Nanobody swaps against a bacterial amidase

The target is an N-acetylmuramoyl-L-alanine amidase from Paenibacillaceae.

Target sequence: MKKQSGKRGAPMQIVGIILHHSICPCINGKGYDFFVTKDSTVLLSPERADPSFLHVCLEGDFSGGLPLKASQKEQLFVVQKLMGALSNRMGFNAGHIYPHTRTCPGEKFPWEELVISSPGGYH

Starting nanobody, numbered sequentially along the chain: QWQLVESGGGLVQAGGSLRLSCTASGRIPPYSPGGWYRQTAGNEREWVAFIYPPGDTEYADSVKGRFTISRDNAKNTVYLQMNSLKPEDTAVYYCARERTDLRAGGIKTYWGQGTPVTVSS

Every structure and outcome here comes from computer prediction, with nothing measured in a lab.

1. Is swapping Leu102 to Trp in the binder's CDR3 beneficial, detrimental or neutral? It is predicted to be detrimental. Leucine rests against target Leu114 and Ile116, while the tryptophan variant cannot be placed reliably. The large ring may not fit this hydrophobic patch. The starting design remains the reference, the best so far, on which each step builds.

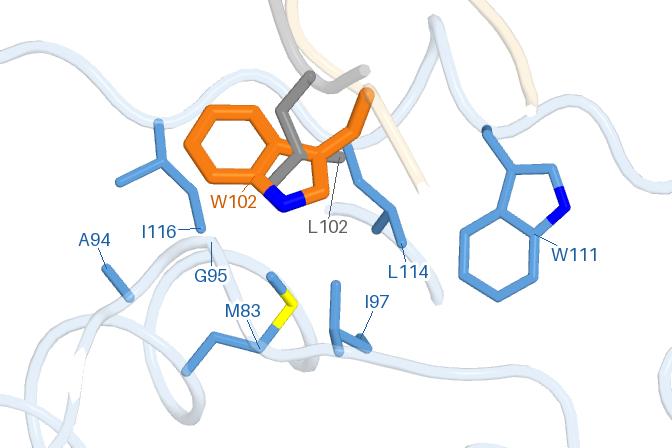
Leu102 to Trp near target Trp111, Leu114 and Ile116, with the old side chain gray, the new one orange and target residues blue. These views use one predicted model apiece and draw its polar contacts as dashes; the description keeps to bonds found in a majority of the models.

2. What happens to binding with Pro29 to Asn in CDR1? It is roughly unchanged in the prediction. Asparagine keeps proline's contact with target His96 and adds hydrogen bonds to that residue and target Tyr98. These may only repay the cost of displacing water. The swap is left out.

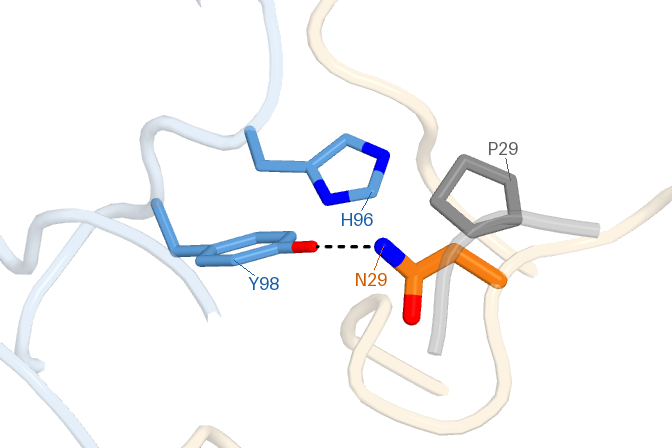
Pro29 to Asn beside target His96 and Tyr98.

3. Is Pro53 to Ala in CDR2 deleterious to binding? No, it is predicted to be advantageous, and it enters the reference. Proline touches target Ile18, Phe53 and Tyr98; alanine keeps the two aromatic partners. Binder Leu102 gains target Trp111, though other contacts lapse. A smaller, less constrained residue may let the loop settle better.

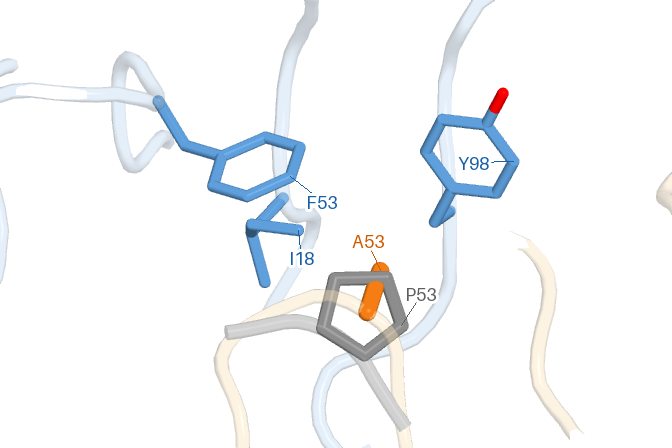
Pro53 to Ala among target Ile18, Phe53 and Tyr98.

4. Is Pro54 to Gly in CDR2 worth pursuing together with Thr100 to Ile, Arg103 to Ser and Ile107 to Phe in CDR3? Not for predicted binding, which stays about level, so the reference stands. Glycine loosens the contact with target Ile18. Binder Ile100 leans on target Ile97 but lacks threonine's hydrogen bond to its backbone. Binder positions 103 and 107 let go of target Tyr122 and Trp111, respectively. Helpful and harmful swaps could be cancelling out.

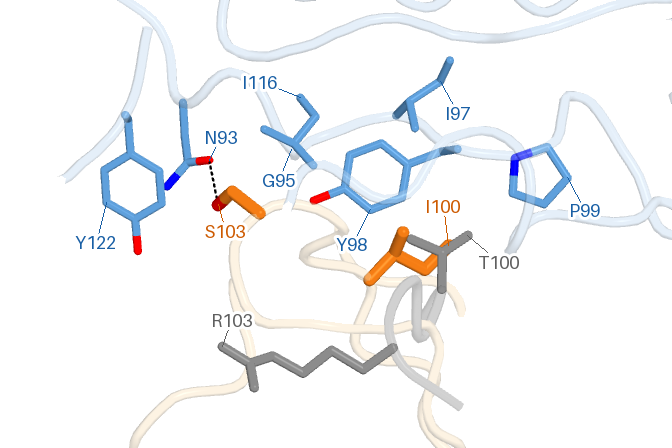
Thr100 to Ile and Arg103 to Ser, with target Ile97, Ile116 and Tyr122.

5. Does Glu58 to Lys in CDR2 make a stronger or weaker binder than the reference? A far weaker one, by prediction, and it is dropped. Glutamate hydrogen-bonds to target Thr101 and forms a salt bridge with target Arg102. With lysine, no dependable complex emerges, plausibly because its positive charge repels that arginine.

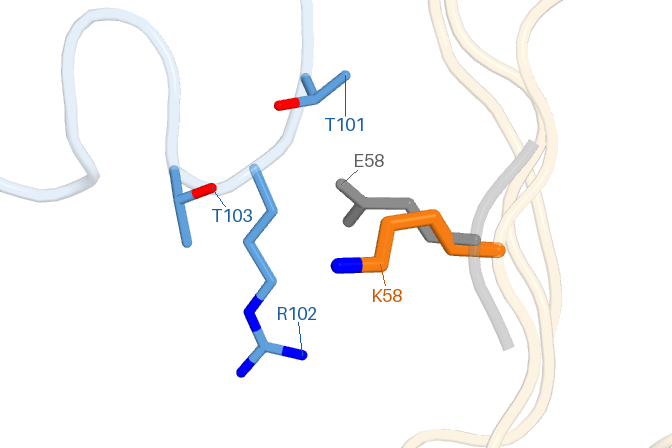
Glu58 to Lys near target Thr101, Arg102 and Thr103.

6. Does binding get worse or better with Tyr31 to Val, Tyr52 to Pro, Glu58 to Gln and Thr100 to Phe, spread across all three CDRs? Much worse, the prediction says, and none is kept. In the reference, binder Tyr31 meets target Phe53, binder Tyr52 and Glu58 hold target Thr101 and Arg102, and binder Thr100 bonds to target Ile97. The variant has no trustworthy placement, and no single swap can be blamed.

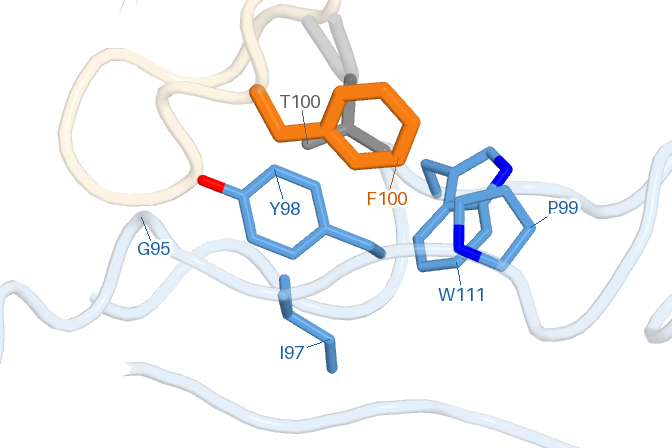
Thr100 to Phe near target Ile97, Tyr98 and Trp111.

7. Which label suits Pro29 to Asn and Ser32 to Asn in CDR1, combined with Glu58 to Gln and Leu102 to Gly: beneficial, detrimental or neutral? Beneficial, as computed, and all four join the reference. Binder Asn29 hydrogen-bonds to target Tyr98, which position 32 still only grazes. Binder Gln58 trades the salt bridge with target Arg102 for a hydrogen bond to its backbone. Binder Gly102 gives up leucine's contact with target Trp111 and bonds backbone to backbone with target Ile116. The credit belongs to the set, but the salt bridge appears dispensable here.

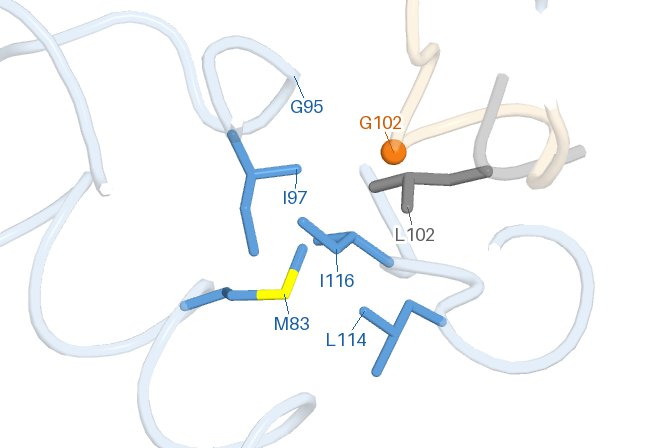
Leu102 to Gly near target Gly95, Leu114 and Ile116, with the old binder overlaid on the new pose.

8. What does Tyr52 to Leu in CDR2 do to binding? Predicted binding gets much weaker, so tyrosine stays. It lies along target Pro99 through Arg102 and hydrogen-bonds to that arginine's backbone. The leucine variant finds no convincing position, perhaps because it lacks both the flat ring and the hydroxyl.

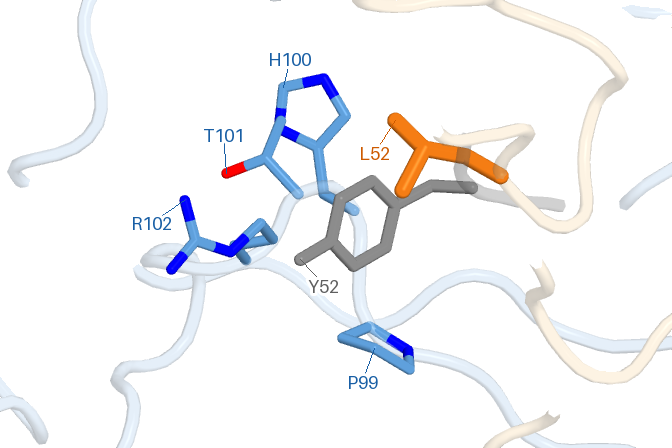
Tyr52 to Leu beside target Pro99, His100, Thr101 and Arg102.

9. Is Gly105 to Asp in CDR3 deleterious? No, it is predicted to be neutral, and the reference is unchanged. Glycine only brushes target Glu112 and Val115, and aspartate finds no lasting partner, suggesting that this position contributes little.

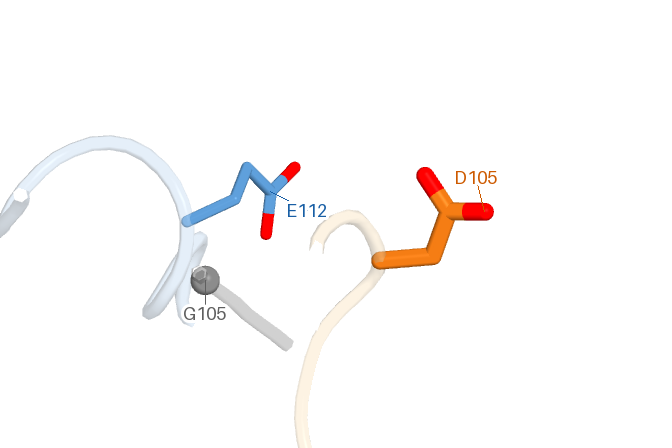
Gly105 to Asp near target Glu112, with the old binder overlaid on the new pose.

10. Is Arg103 to Leu in CDR3 worth pursuing? Yes, it is predicted to bind better and becomes the reference. Arginine merely skims target Val115, Ile116 and His123, whereas leucine settles against target Ala94, Gly95 and Ile116. Binder Gly102 also gains a backbone hydrogen bond with target Gly95. A nonpolar side chain seems to seat the loop better on this uncharged patch.

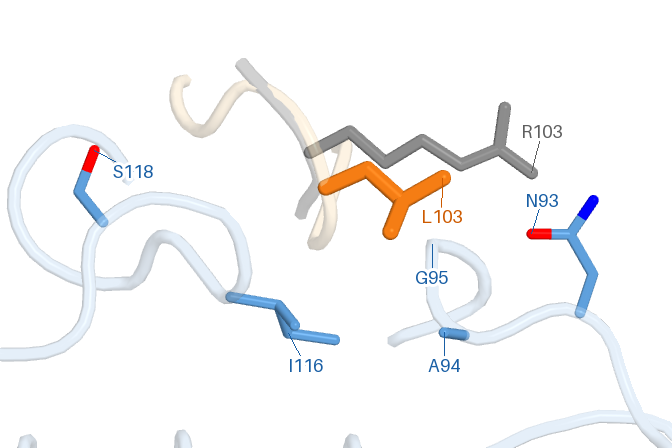
Arg103 to Leu with target Ala94, Gly95 and Ile116.

11. Which better describes the Tyr52 to Thr variant, a stronger binder than the reference or a weaker one? A weaker one, as modelled, and it is set aside. Threonine reaches only target Thr101, losing tyrosine's hold on target His100 and Arg102. Binder Phe50 picks up contacts with target Thr101 and Arg102, but apparently cannot make up for the tyrosine.

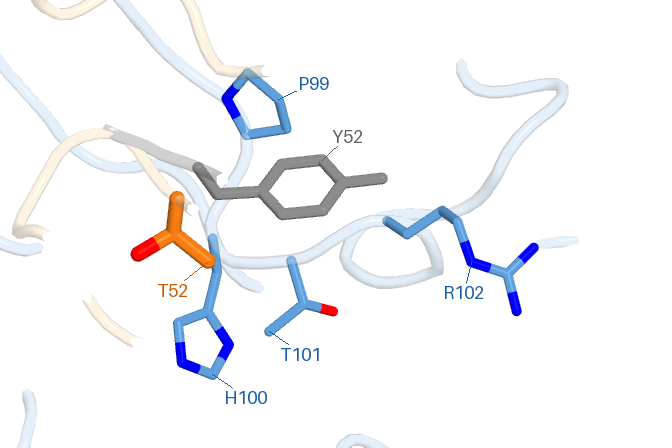
Tyr52 to Thr alongside target Pro99 through Arg102.

12. Does binding get worse or better with Pro54 to Gly alone? Most likely better, according to the prediction, and the swap is kept. Proline presses on target Ile18, which glycine hardly touches, but neighboring binder Ala53 now reaches it. Added flexibility may help CDR2 fit. In step 4, the accompanying swaps or the different reference may have hidden this benefit.

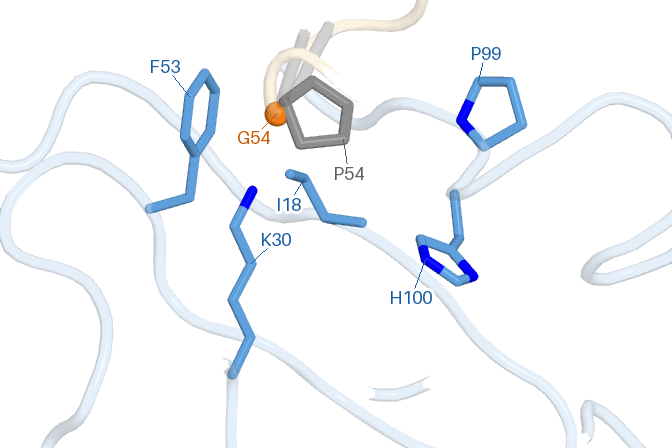
Pro54 to Gly near target Ile18 and Phe53.

13. Would Asn29 to Arg in CDR1 count as beneficial, detrimental or neutral? Neutral, by prediction, so asparagine remains. Arginine preserves the hydrogen bond to target Tyr98 and adds packing and a hydrogen bond with target His96. As in step 2, extra contacts here bring no evident gain.

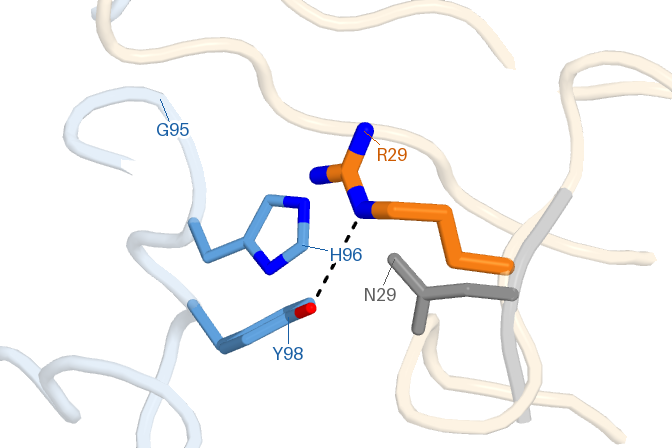
Asn29 to Arg beside target Gly95, His96 and Tyr98.

14. What happens if we go with Ala53 to Leu in CDR2? Computed binding weakens sharply, and the swap is discarded. Alanine nestles among target Ile18, Phe53 and Tyr98, while leucine yields no reliable complex. The site is hydrophobic, but probably too tight for the larger side chain.

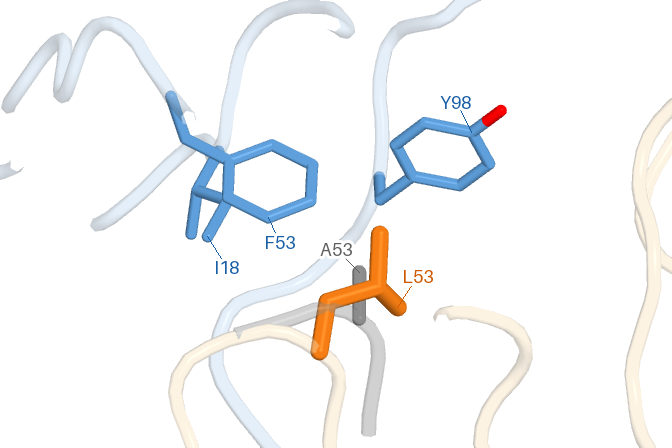
Ala53 to Leu among target Ile18, Phe53 and Tyr98.

15. Is Gly55 to Leu in CDR2 deleterious to binding? Yes, in the prediction, so glycine stays. Neither residue holds a contact with the target, so local contacts do not explain the result. Over in CDR3, binder Leu103 loses target Ala94 and Gly95, and binder Gly106 loses its backbone bond to target Trp111, hinting at a shift in how the nanobody sits.

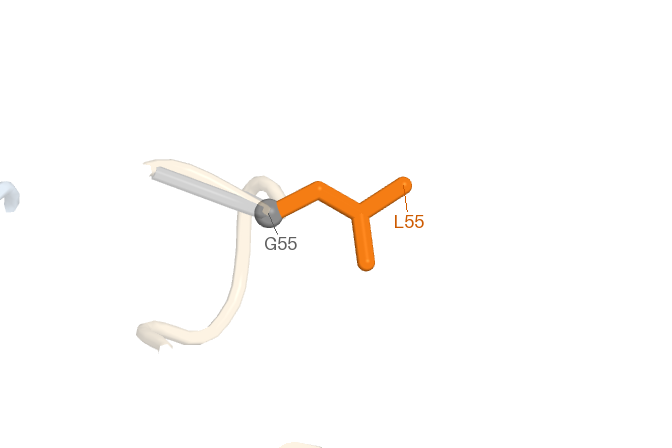
Gly55 to Leu, with no target residue close enough to draw.

16. Is the Tyr52 to Trp variant worth pursuing? No, it is expected to bind worse, and the reference holds. Tryptophan covers target Pro99 through Arg102 but lacks tyrosine's hydrogen bond to the arginine's backbone. Binder Trp47 and Gln58 also lose contacts with that arginine, although binder Glu98 gains a salt bridge to it. The bigger ring may disturb its neighbors.

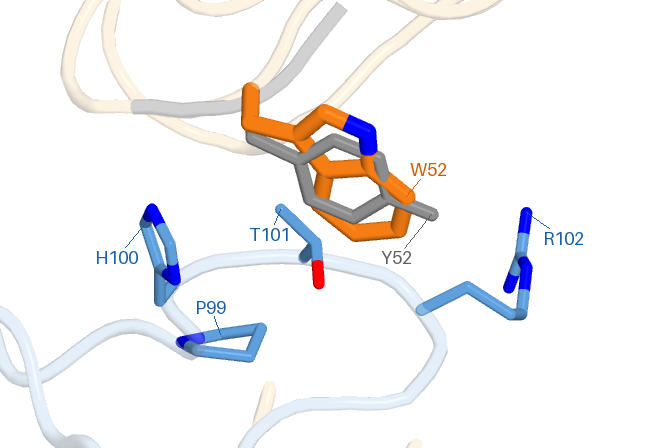
Tyr52 to Trp against target Pro99 through Arg102.

17. Does Asn29 to Leu give a stronger or weaker binder than the reference? Neither; predicted binding is about equal, and the swap is not adopted. Leucine exchanges the hydrogen bond to target Tyr98 for contact with target His96. This position seems to accept polar, charged and nonpolar residues alike.

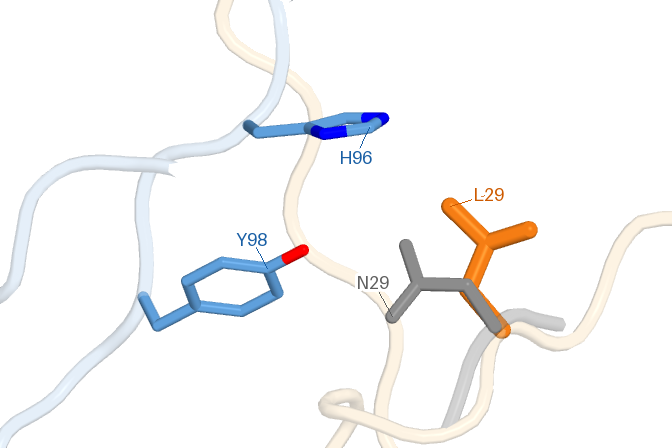
Asn29 to Leu near target His96 and Tyr98.

18. With Gly106 to Val in CDR3, does binding to the target get worse or better? Most likely worse, as computed, so glycine is retained. Its backbone hydrogen-bonds to that of target Trp111, whereas valine makes no stable contact. Binder Thr100 also loses target Trp111, and binder Leu103 loses target Ala94. A branched residue may prevent the loop shape that glycine allows.

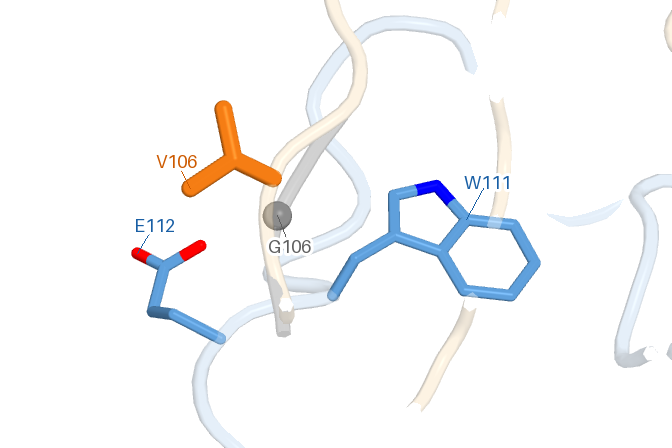
Gly106 to Val beside target Trp111 and Glu112.

The best design is the reference from step 12, which has a confidently modelled interface and is predicted to bind far better than the start. It carries Pro29 to Asn, Ser32 to Asn, Pro53 to Ala, Pro54 to Gly, Glu58 to Gln, Leu102 to Gly and Arg103 to Leu.

Final sequence: QWQLVESGGGLVQAGGSLRLSCTASGRINPYNPGGWYRQTAGNEREWVAFIYAGGDTQYADSVKGRFTISRDNAKNTVYLQMNSLKPEDTAVYYCARERTDGLAGGIKTYWGQGTPVTVSS

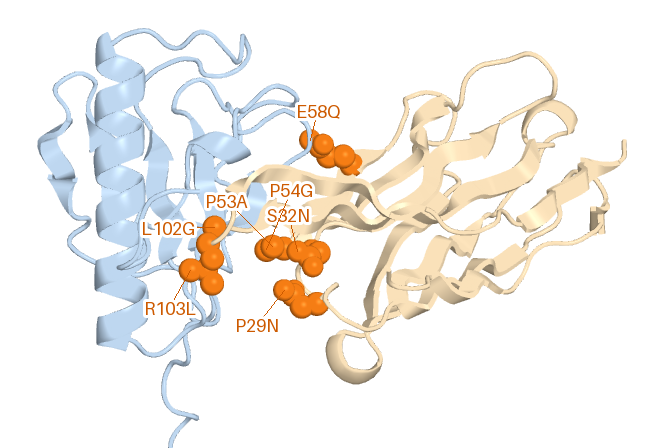
The whole final complex, with the target pale blue, the binder pale orange and side chains that differ from the start as orange spheres.

What does this target want from a binder? In CDR2, the predictions favor Tyr52, which both packs and hydrogen-bonds along target His100 through Arg102, supported by binder Asp56, Gln58 and framework Trp47. They also favor small residues, binder Ala53 and Gly54, facing target Ile18 and Phe53. In CDR1, Tyr31 covers target Val15, Phe53 and Tyr98, though it is never swapped alone, while position 29 is tolerant.

In CDR3, the predictions favor nonpolar Leu103 against target Ala94 and Gly95, along with hydrogen bonds to the target's backbone. Binder Thr100 bonds to target Ile97, binder Gly106 to target Trp111, and binder Gly102, introduced only as part of a set, to target Gly95 and Ile116.

On the binder, the predictions argue against replacing Tyr52, putting lysine at 58 near target Arg102, or adding bulk at 53, 55, 102 or 106. Room for the loops to settle appears to matter more than larger side chains.